Side-chain substitutions in a minibinder for a Pseudomonas polyhydroxyalkanoic acid system protein

The target was a polyhydroxyalkanoic acid system protein from Pseudomonas, or possibly one domain of it. Its site was a largely nonpolar helical surface bordered by a strand and loops.

Target sequence: MANVKITREHNLGLDKALASARALVDGLAEQYGLTTYWSDTGVTVKHGLTGITGTLEVTDKVVTVFVELNFLQSAFKGVIESTINSILNKELG

Starting minibinder, 87 residues: SSPAGQEKFLKKFMPVILQIHNLQQKYIAAGNDKKLKAKLRKKIIKKLKKAVEITQDYIDENDLSDRELRDLPKFLRAVRKVLLPDN

Folding the sequences together gives this model.
């Protein structure tokens, strides 16, 4: 079982970071068919076709993304890491 | 199948999937350039055919469980759907 864990510091504060995450995740959910489960500080997503699940959690200082991958889903590890890093660089960088 | 067989498959398959992803990003970035988009789509299809070949080798070289045999076609359909642009 392979995991992706990416932690990124930010200086937006909790409210702005959550707003950015909301807009971004909602857009991705529409484009890729993700089911989202929002909480006060984050989101859990599931991709319907692949079954891949992930979480994004936000504090006032840090965004943490965690994706748990089974064997077949691990084939997407590089794609997932590249996509998450690109998104975080754009939104937080 | 065994961890060794799985590792061999992933070492071959993962770079191909990443290459397709990069081509897909170029496809999206090409905007209204229909000639470039058609060229990129052909490259993606060629890479998807390579991914299928790698998967067939995995099936041929390993003793897959009933669950793996059920899940693998579903997985390949998801790969194509996620990575091959509509046209």
């Amino acid at each position: 079982m392979a995991n992706v864990k990416i932690t990124r510091e930010h200086n937006l504060g909790l409210d702005k970071a959550l707003a950015s995450a909301r807009a971004l995740v909602d857009g991705l959910a529409e484009q890729y068919g993700l089911t989202t489960y929002w909480s006060d500080t984050g989101v859990t997503v599931k991709h319907g076709l692949t079954g891949i699940t992930g979480t994004l959690e936000v504090t006032d200082k840090v965004v943490t993304v965690f994706v748990e991958l089974n064997f077949l889903q691990s084939a997407f590890k590089g794609v997932i890491e590249s996509t998450i890093n690109s998104i975080l660089n754009k939104e937080l960088g | 199948s065994s961890p060794a067989g799985q590792e061999k498959f992933l070492k071959k398959f993962m770079p191909v999937i990443l290459q397709i992803h990069n081509l897909q990003q170029k496809y999206i970035a090409a905007g209204n350039d229909k000639k470039l988009k058609a060229k990129l789509r052909k490259k993606i299809i060629k890479k998807l055919k390579k991914a299928v070949e790698i998967t067939q080798d995995y099936i041929d070289e390993n003793d897959l469980s009933d669950r793996e045999l059920r899940d693998l076609p579903k997985f390949l359909r998801a790969v194509r759907k996620v990575l091959l642009p509509d046209n």

The binder's first helix lay along target Phe71, Ser74, Ala75, Phe76, Gly78 and Val79. Its second helix also reached Phe71, and its third covered target Leu72, Phe76 and the loop residue Leu49. All structures and outcomes were computed, with effects judged by comparing modelled interfaces, and nothing was measured. Each trial made substitutions in the parent, meaning the best binder so far.

1. Gln6→Met replaced a polar side chain in the first helix that rested against target Phe71. The model suggested that this left affinity far lower than before, and the parent was kept. The variant could not be placed reliably on the target, so no contacts explained why methionine, normally a reasonable partner for an aromatic ring, fared poorly.

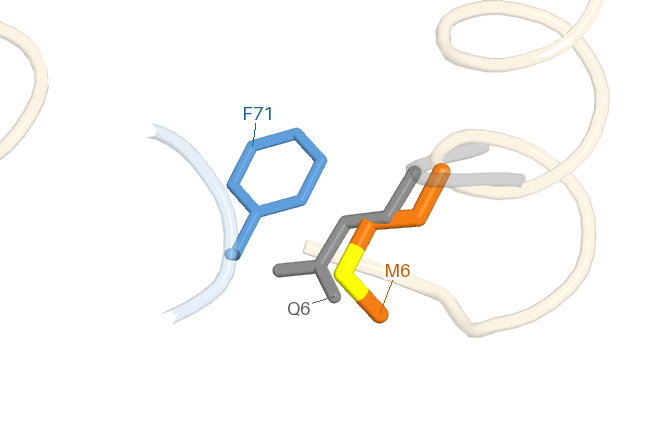
Gln6→Met laid onto the parent's pose beside target Phe71, with the old side chain gray, the new one orange and the target blue. Throughout, dashed lines are the polar contacts of just the one model drawn; the discussion ignores those that don't recur across predictions.

2. Met14→Gln/Phe75→Met/Leu83→His changed three binder residues: Met14 touched target Ala75, Phe75 touched target Leu72 and Phe76, and Leu83 touched Phe76. Predicted affinity was similar to that of the parent, which stayed. Gln14 added a hydrogen bond to the backbone of target Ser74, and Met75 kept both neighbours. However, His83 only grazed target Val79, and binder Lys81 lost target Leu49, so gains and losses may have cancelled.

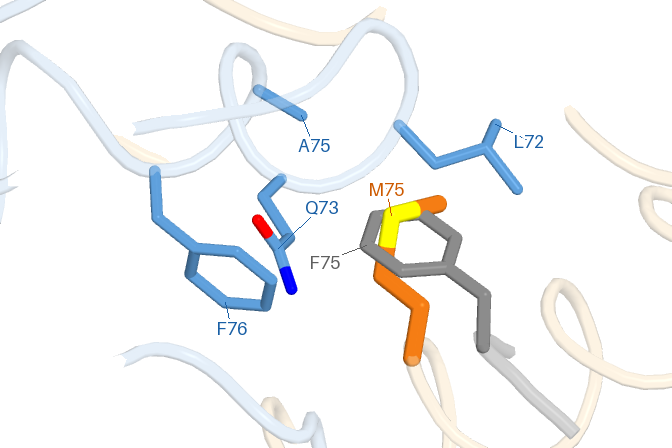
Phe75→Met with target Leu72, Ala75 and Phe76.

3. Met14→Gln/Tyr58→Phe/Val82→Ile altered one residue in each helix. Met14 lay on target Ala75 and Tyr58 on target Phe71, while Val82 scarcely reached target His47. The variant was predicted to bind more strongly and became the parent. Gln14 again hydrogen-bonded to the Ser74 backbone, Phe58 stayed on Phe71, and the longer Ile82 settled against target His47 and Phe76. The bond and the fuller packing could both have helped, but neither was tested alone.

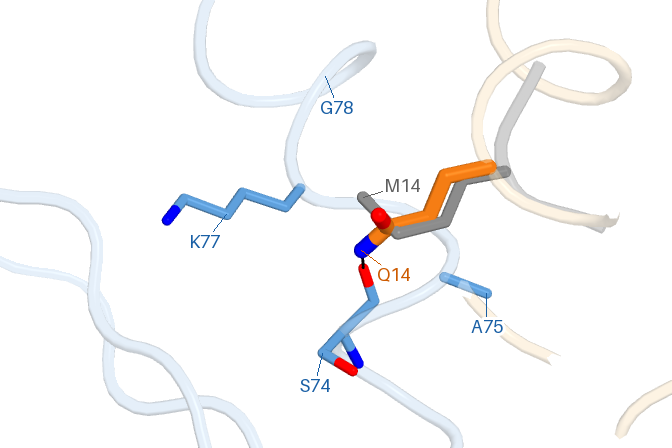
Met14→Gln with target Ser74, Ala75, Lys77 and Gly78.

4. Gln6→Trp/Gln14→Tyr/Ala78→Tyr introduced three aromatic side chains. In the parent, Gln6 met target Phe71, Gln14 engaged target Ser74 and Ala75, and Ala78 met target Leu49. The model put affinity far lower than before, and the set was dropped. No dependable binding arrangement emerged. Crowding and loss of the Gln14 hydrogen bond were plausible causes that could not be separated.

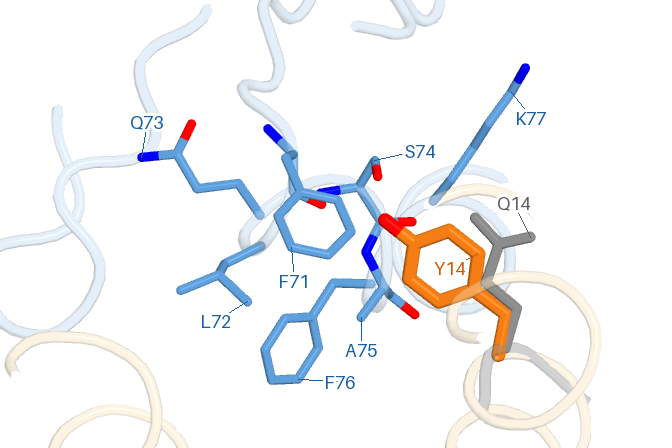
Gln14→Tyr laid onto the parent's pose near target Ser74, Ala75 and Lys77.

5. Gln6→Tyr/Phe9→Asp/Gln14→Asn changed two binder neighbours of target Phe71, along with the residue bonded to target Ser74. Predicted affinity versus the parent was much lower, so the parent remained. The variant's placement was uncertain. Aspartate may have put a charge against a nonpolar ring, and asparagine may have been too short to reach the target backbone.

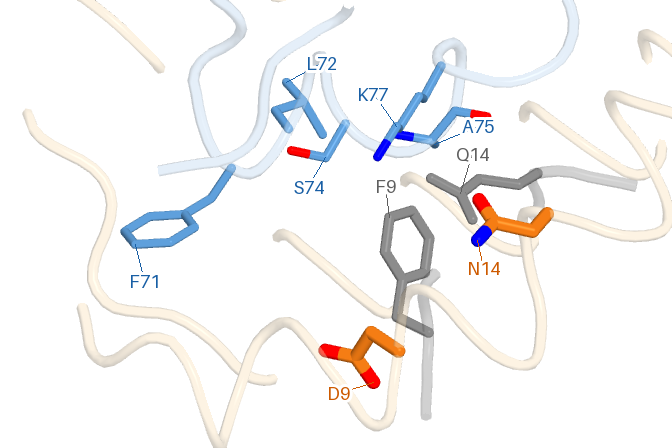
Gln14→Asn/Phe9→Asp with target Phe71, Ser74 and Ala75.

6. Leu10→Trp enlarged a first-helix residue nestled against target Phe71 and Ala75. The variant was expected to bind far less strongly than the parent and was set aside. The model found no convincing complex, perhaps because a space suited to leucine could not hold a rigid double ring.

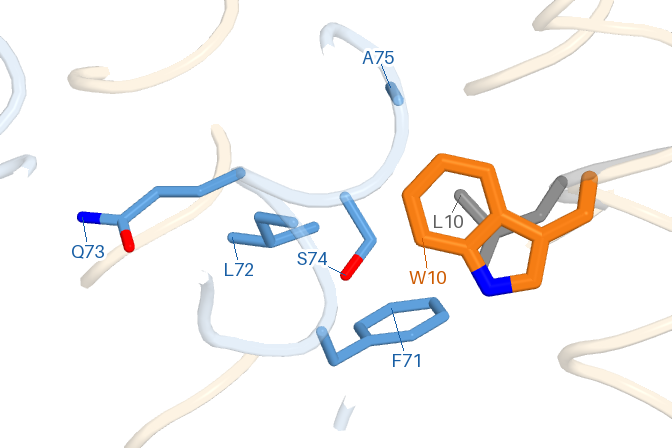
Leu10→Trp with target Phe71, Ser74 and Ala75.

7. Gln6→Tyr/Phe9→Leu/Phe75→Ala replaced two binder residues on target Phe71 and a third-helix ring that spanned target Leu72, Ala75 and Phe76. The model suggested a steep fall in affinity, and the parent stood. No trustworthy structure resulted. Shrinking both phenylalanines probably removed useful nonpolar surface, although replacing Gln6 might have been enough by itself.

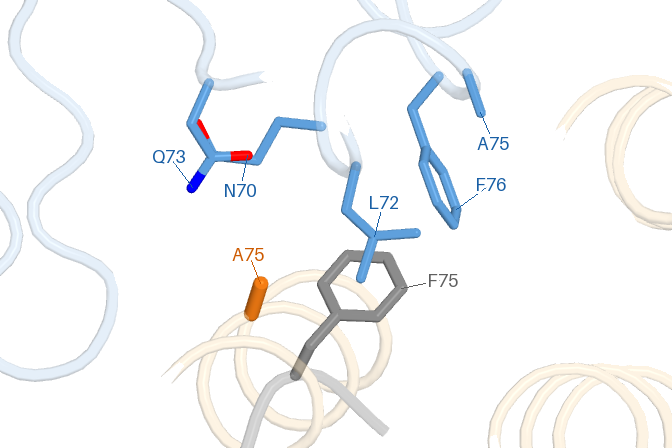
Phe75→Ala with target Leu72, Ala75 and Phe76.

8. Ile17→Leu reshaped a first-helix side chain that touched target Phe76. Predicted affinity relative to the parent was higher, and the substitution was carried forward. Leu17 kept Phe76 and also reached target Ala75. Leucine has the same size as isoleucine but branches farther from the backbone, which may have suited both this surface and the binder's own helix.

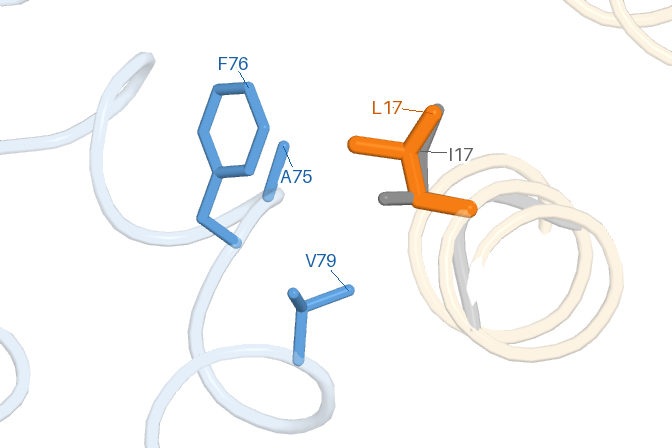
Ile17→Leu with target Ala75, Phe76 and Val79.

9. Leu72→Glu put an acid in the third helix, where the binder's leucine had rested on the target's own Leu72. The variant was predicted to bind much more weakly and was discarded. Its position on the target was unresolved. A likely reason was the cost of stripping water from a carboxylate to press it against a hydrocarbon side chain.

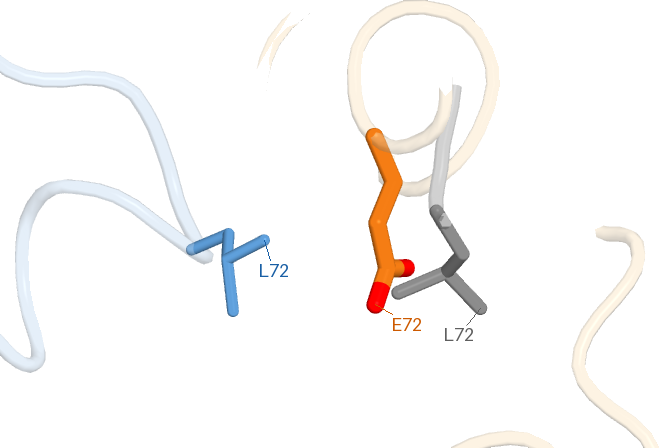
Binder Leu72→Glu beside target Leu72.

10. Gln6→Leu exchanged the amide beside target Phe71 for a branched nonpolar group. According to the model, affinity ended far below that of the parent, which was retained. As with methionine, no reliable complex formed. Glutamine's polarity or shape apparently mattered, although its contact with Phe71 did not reveal why.

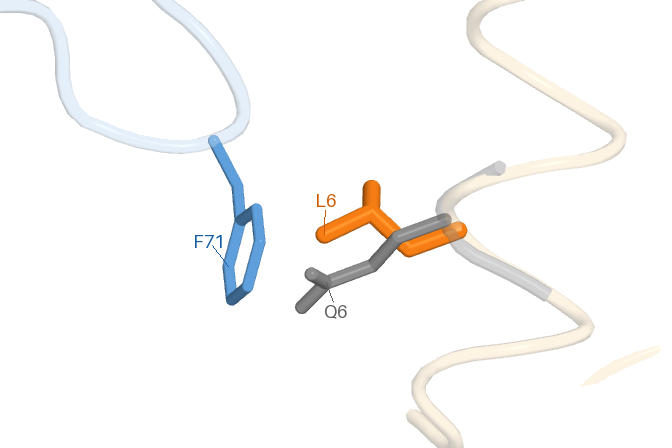
Gln6→Leu beside target Phe71.

11. Ile82→Trp enlarged the third-helix residue lying against target His47 and Phe76. Computed affinity versus the parent was lower, so isoleucine stayed. Trp82 kept both neighbours and added target Tyr32 and Thr50. Touching more of the target did not help here, possibly because the bulky ring fitted awkwardly or disturbed nearby packing.

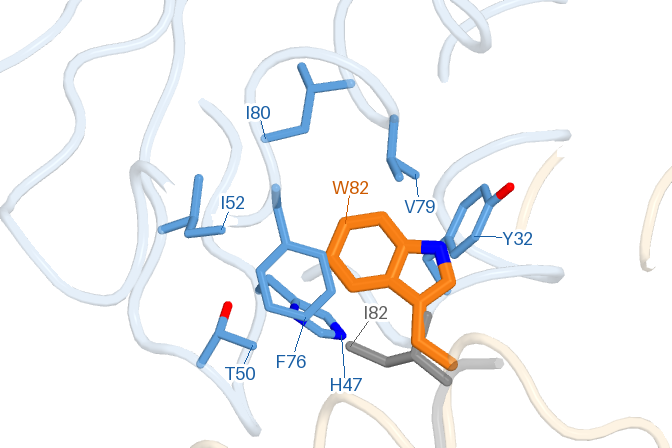
Ile82→Trp with target Tyr32, His47, Thr50 and Phe76.

12. Leu10→Phe/Val79→Leu/Ile82→Ser involved two binder helices. Leu10 touched target Phe71, Ser74 and Ala75, Val79 touched target Phe76, and Ile82 touched target His47 and Phe76. The variant was expected to bind far less strongly and was not kept. It lacked a credible placement. The two larger residues may have crowded the interface, while serine may have left Phe76 poorly covered.

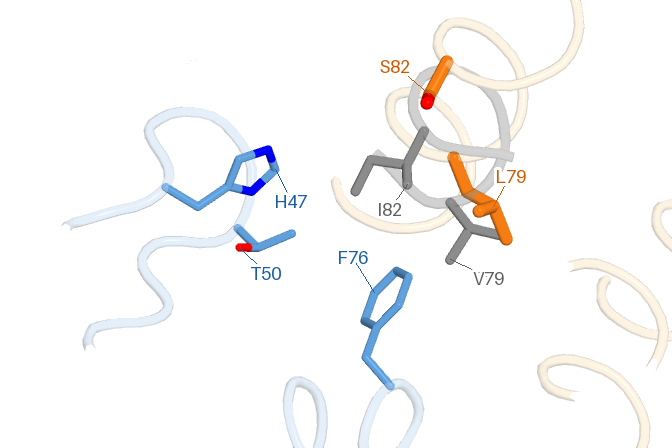
Ile82→Ser/Val79→Leu laid onto the parent's pose near target His47, Thr50 and Phe76.

13. Leu83→Phe changed a third-helix residue that only brushed target Phe76 in this parent. The model suggested higher affinity than before, and the variant became the parent. Phe83 packed against target Phe76 and Val79, and binder Ile82 gained contact with target Leu49. The ring probably filled a nonpolar gap that leucine had left open.

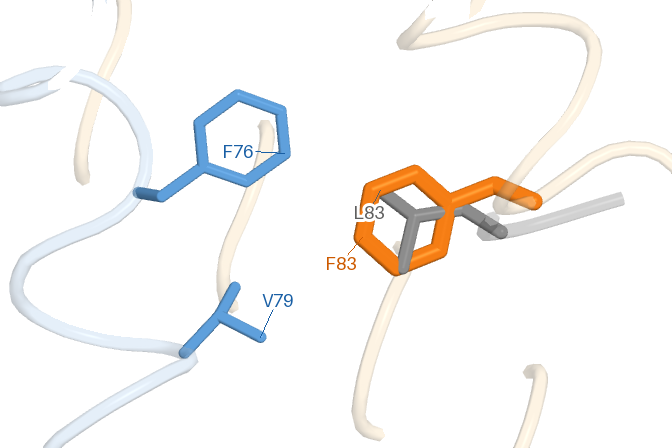
Leu83→Phe with target Phe76 and Val79.

14. Ile82→Leu moved the branch of a side chain touching target His47, Leu49 and Phe76. Predicted affinity was about level with the parent, which was unchanged. Leu82 met the same residues, suggesting that moderate size and nonpolar character mattered more here than exact branching.

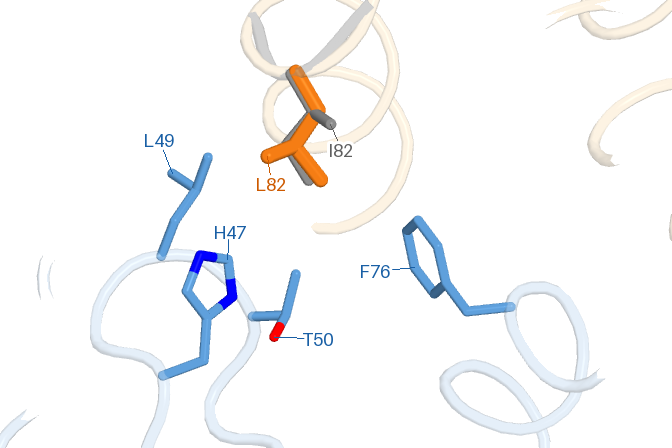
Ile82→Leu with target His47, Leu49 and Phe76.

15. Leu36→Lys/Lys74→Tyr/Lys81→Glu replaced two binder residues with no consistent target contact, plus Lys81, which lay against target Leu49. The variant was predicted to bind more strongly, and all three substitutions were kept. Binder Tyr74, Arg77 and Glu81 all met Leu49, while Lys36 had no regular partner on the target. Binder Leu17 traded target Ala75 for Val79, and binder Ile82 left Leu49 and met target Tyr32. Better enclosure of Leu49 was a plausible cause, but no single substitution could be credited.

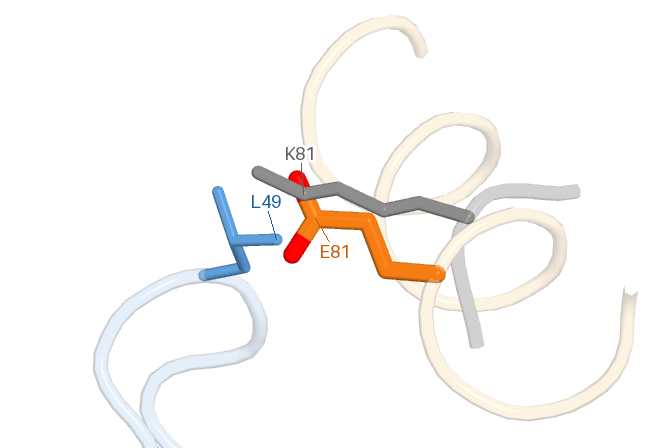
Lys81→Glu beside target Leu49.

16. Leu17→Gln placed an amide where leucine had covered target Phe76 and Val79. The model indicated far lower affinity than before, so leucine remained. The variant had no well-defined binding position. Burying a polar group between these nonpolar residues would probably have left its hydrogen-bonding needs unmet.

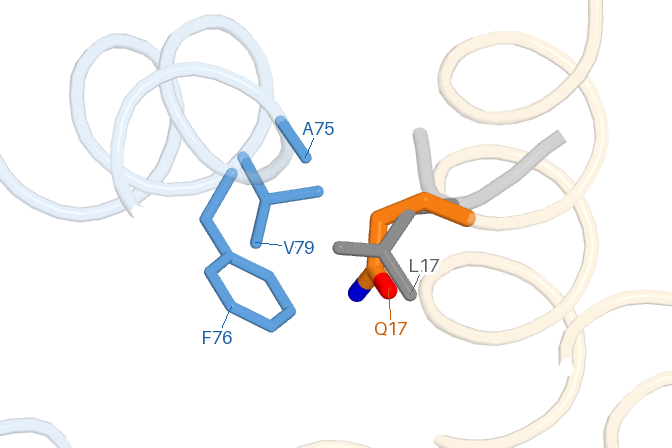
Leu17→Gln with target Ala75, Phe76 and Val79.

17. Leu18→Lys/Leu72→Arg/Ile82→Ser replaced binder residues touching target Gly78, Leu72 and Tyr32, respectively. Predicted affinity against the target was far below the parent's, and the set was rejected. The complex could not be modelled with confidence. Losing nonpolar packing at several places was the likely cause, with each substitution's share unknown.

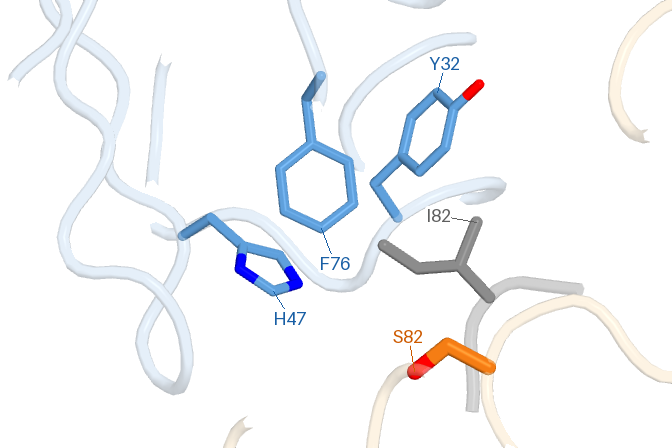
Ile82→Ser laid onto the parent's pose near target Tyr32, His47 and Phe76.

The best design came from trial 15 and carried Met14→Gln/Ile17→Leu/Leu36→Lys/Tyr58→Phe/Lys74→Tyr/Lys81→Glu/Val82→Ile/Leu83→Phe. Its interface was confidently modelled, and its predicted binding ranked far above that of the start.

Final sequence: SSPAGQEKFLKKFQPVLLQIHNLQQKYIAAGNDKKKKAKLRKKIIKKLKKAVEITQDFIDENDLSDRELRDLPYFLRAVREIFLPDN

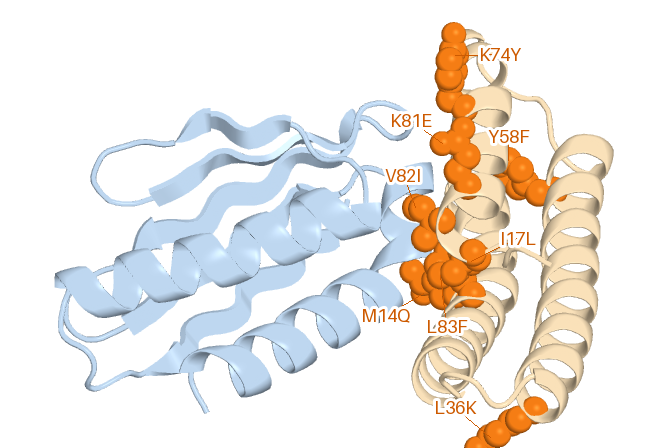
The whole final complex, with the target pale blue, the binder pale orange and side chains that differ from the start as orange spheres.

The predictions favored closely fitted nonpolar side chains over target Leu72, Phe76 and Val79. On the binder, these were leucine at 17 and phenylalanine at 83, each an improvement by itself, together with the retained Leu72, Phe75 and Val79. Binder position 82 accepted isoleucine or leucine better than tryptophan. Around target Phe71, the preferred design held Gln6, Phe9, Leu10 and Phe58.

The predictions also favored designs with binder Gln14 bonded to the backbone of target Ser74, and with binder Tyr74 and its neighbours surrounding target Leu49, although that evidence came only from combined substitutions. The changes to avoid, by the same predictions, were a polar amide at binder position 17, a charge at 72 (isolated only for glutamate), tryptophan at 10, and methionine or leucine in place of Gln6.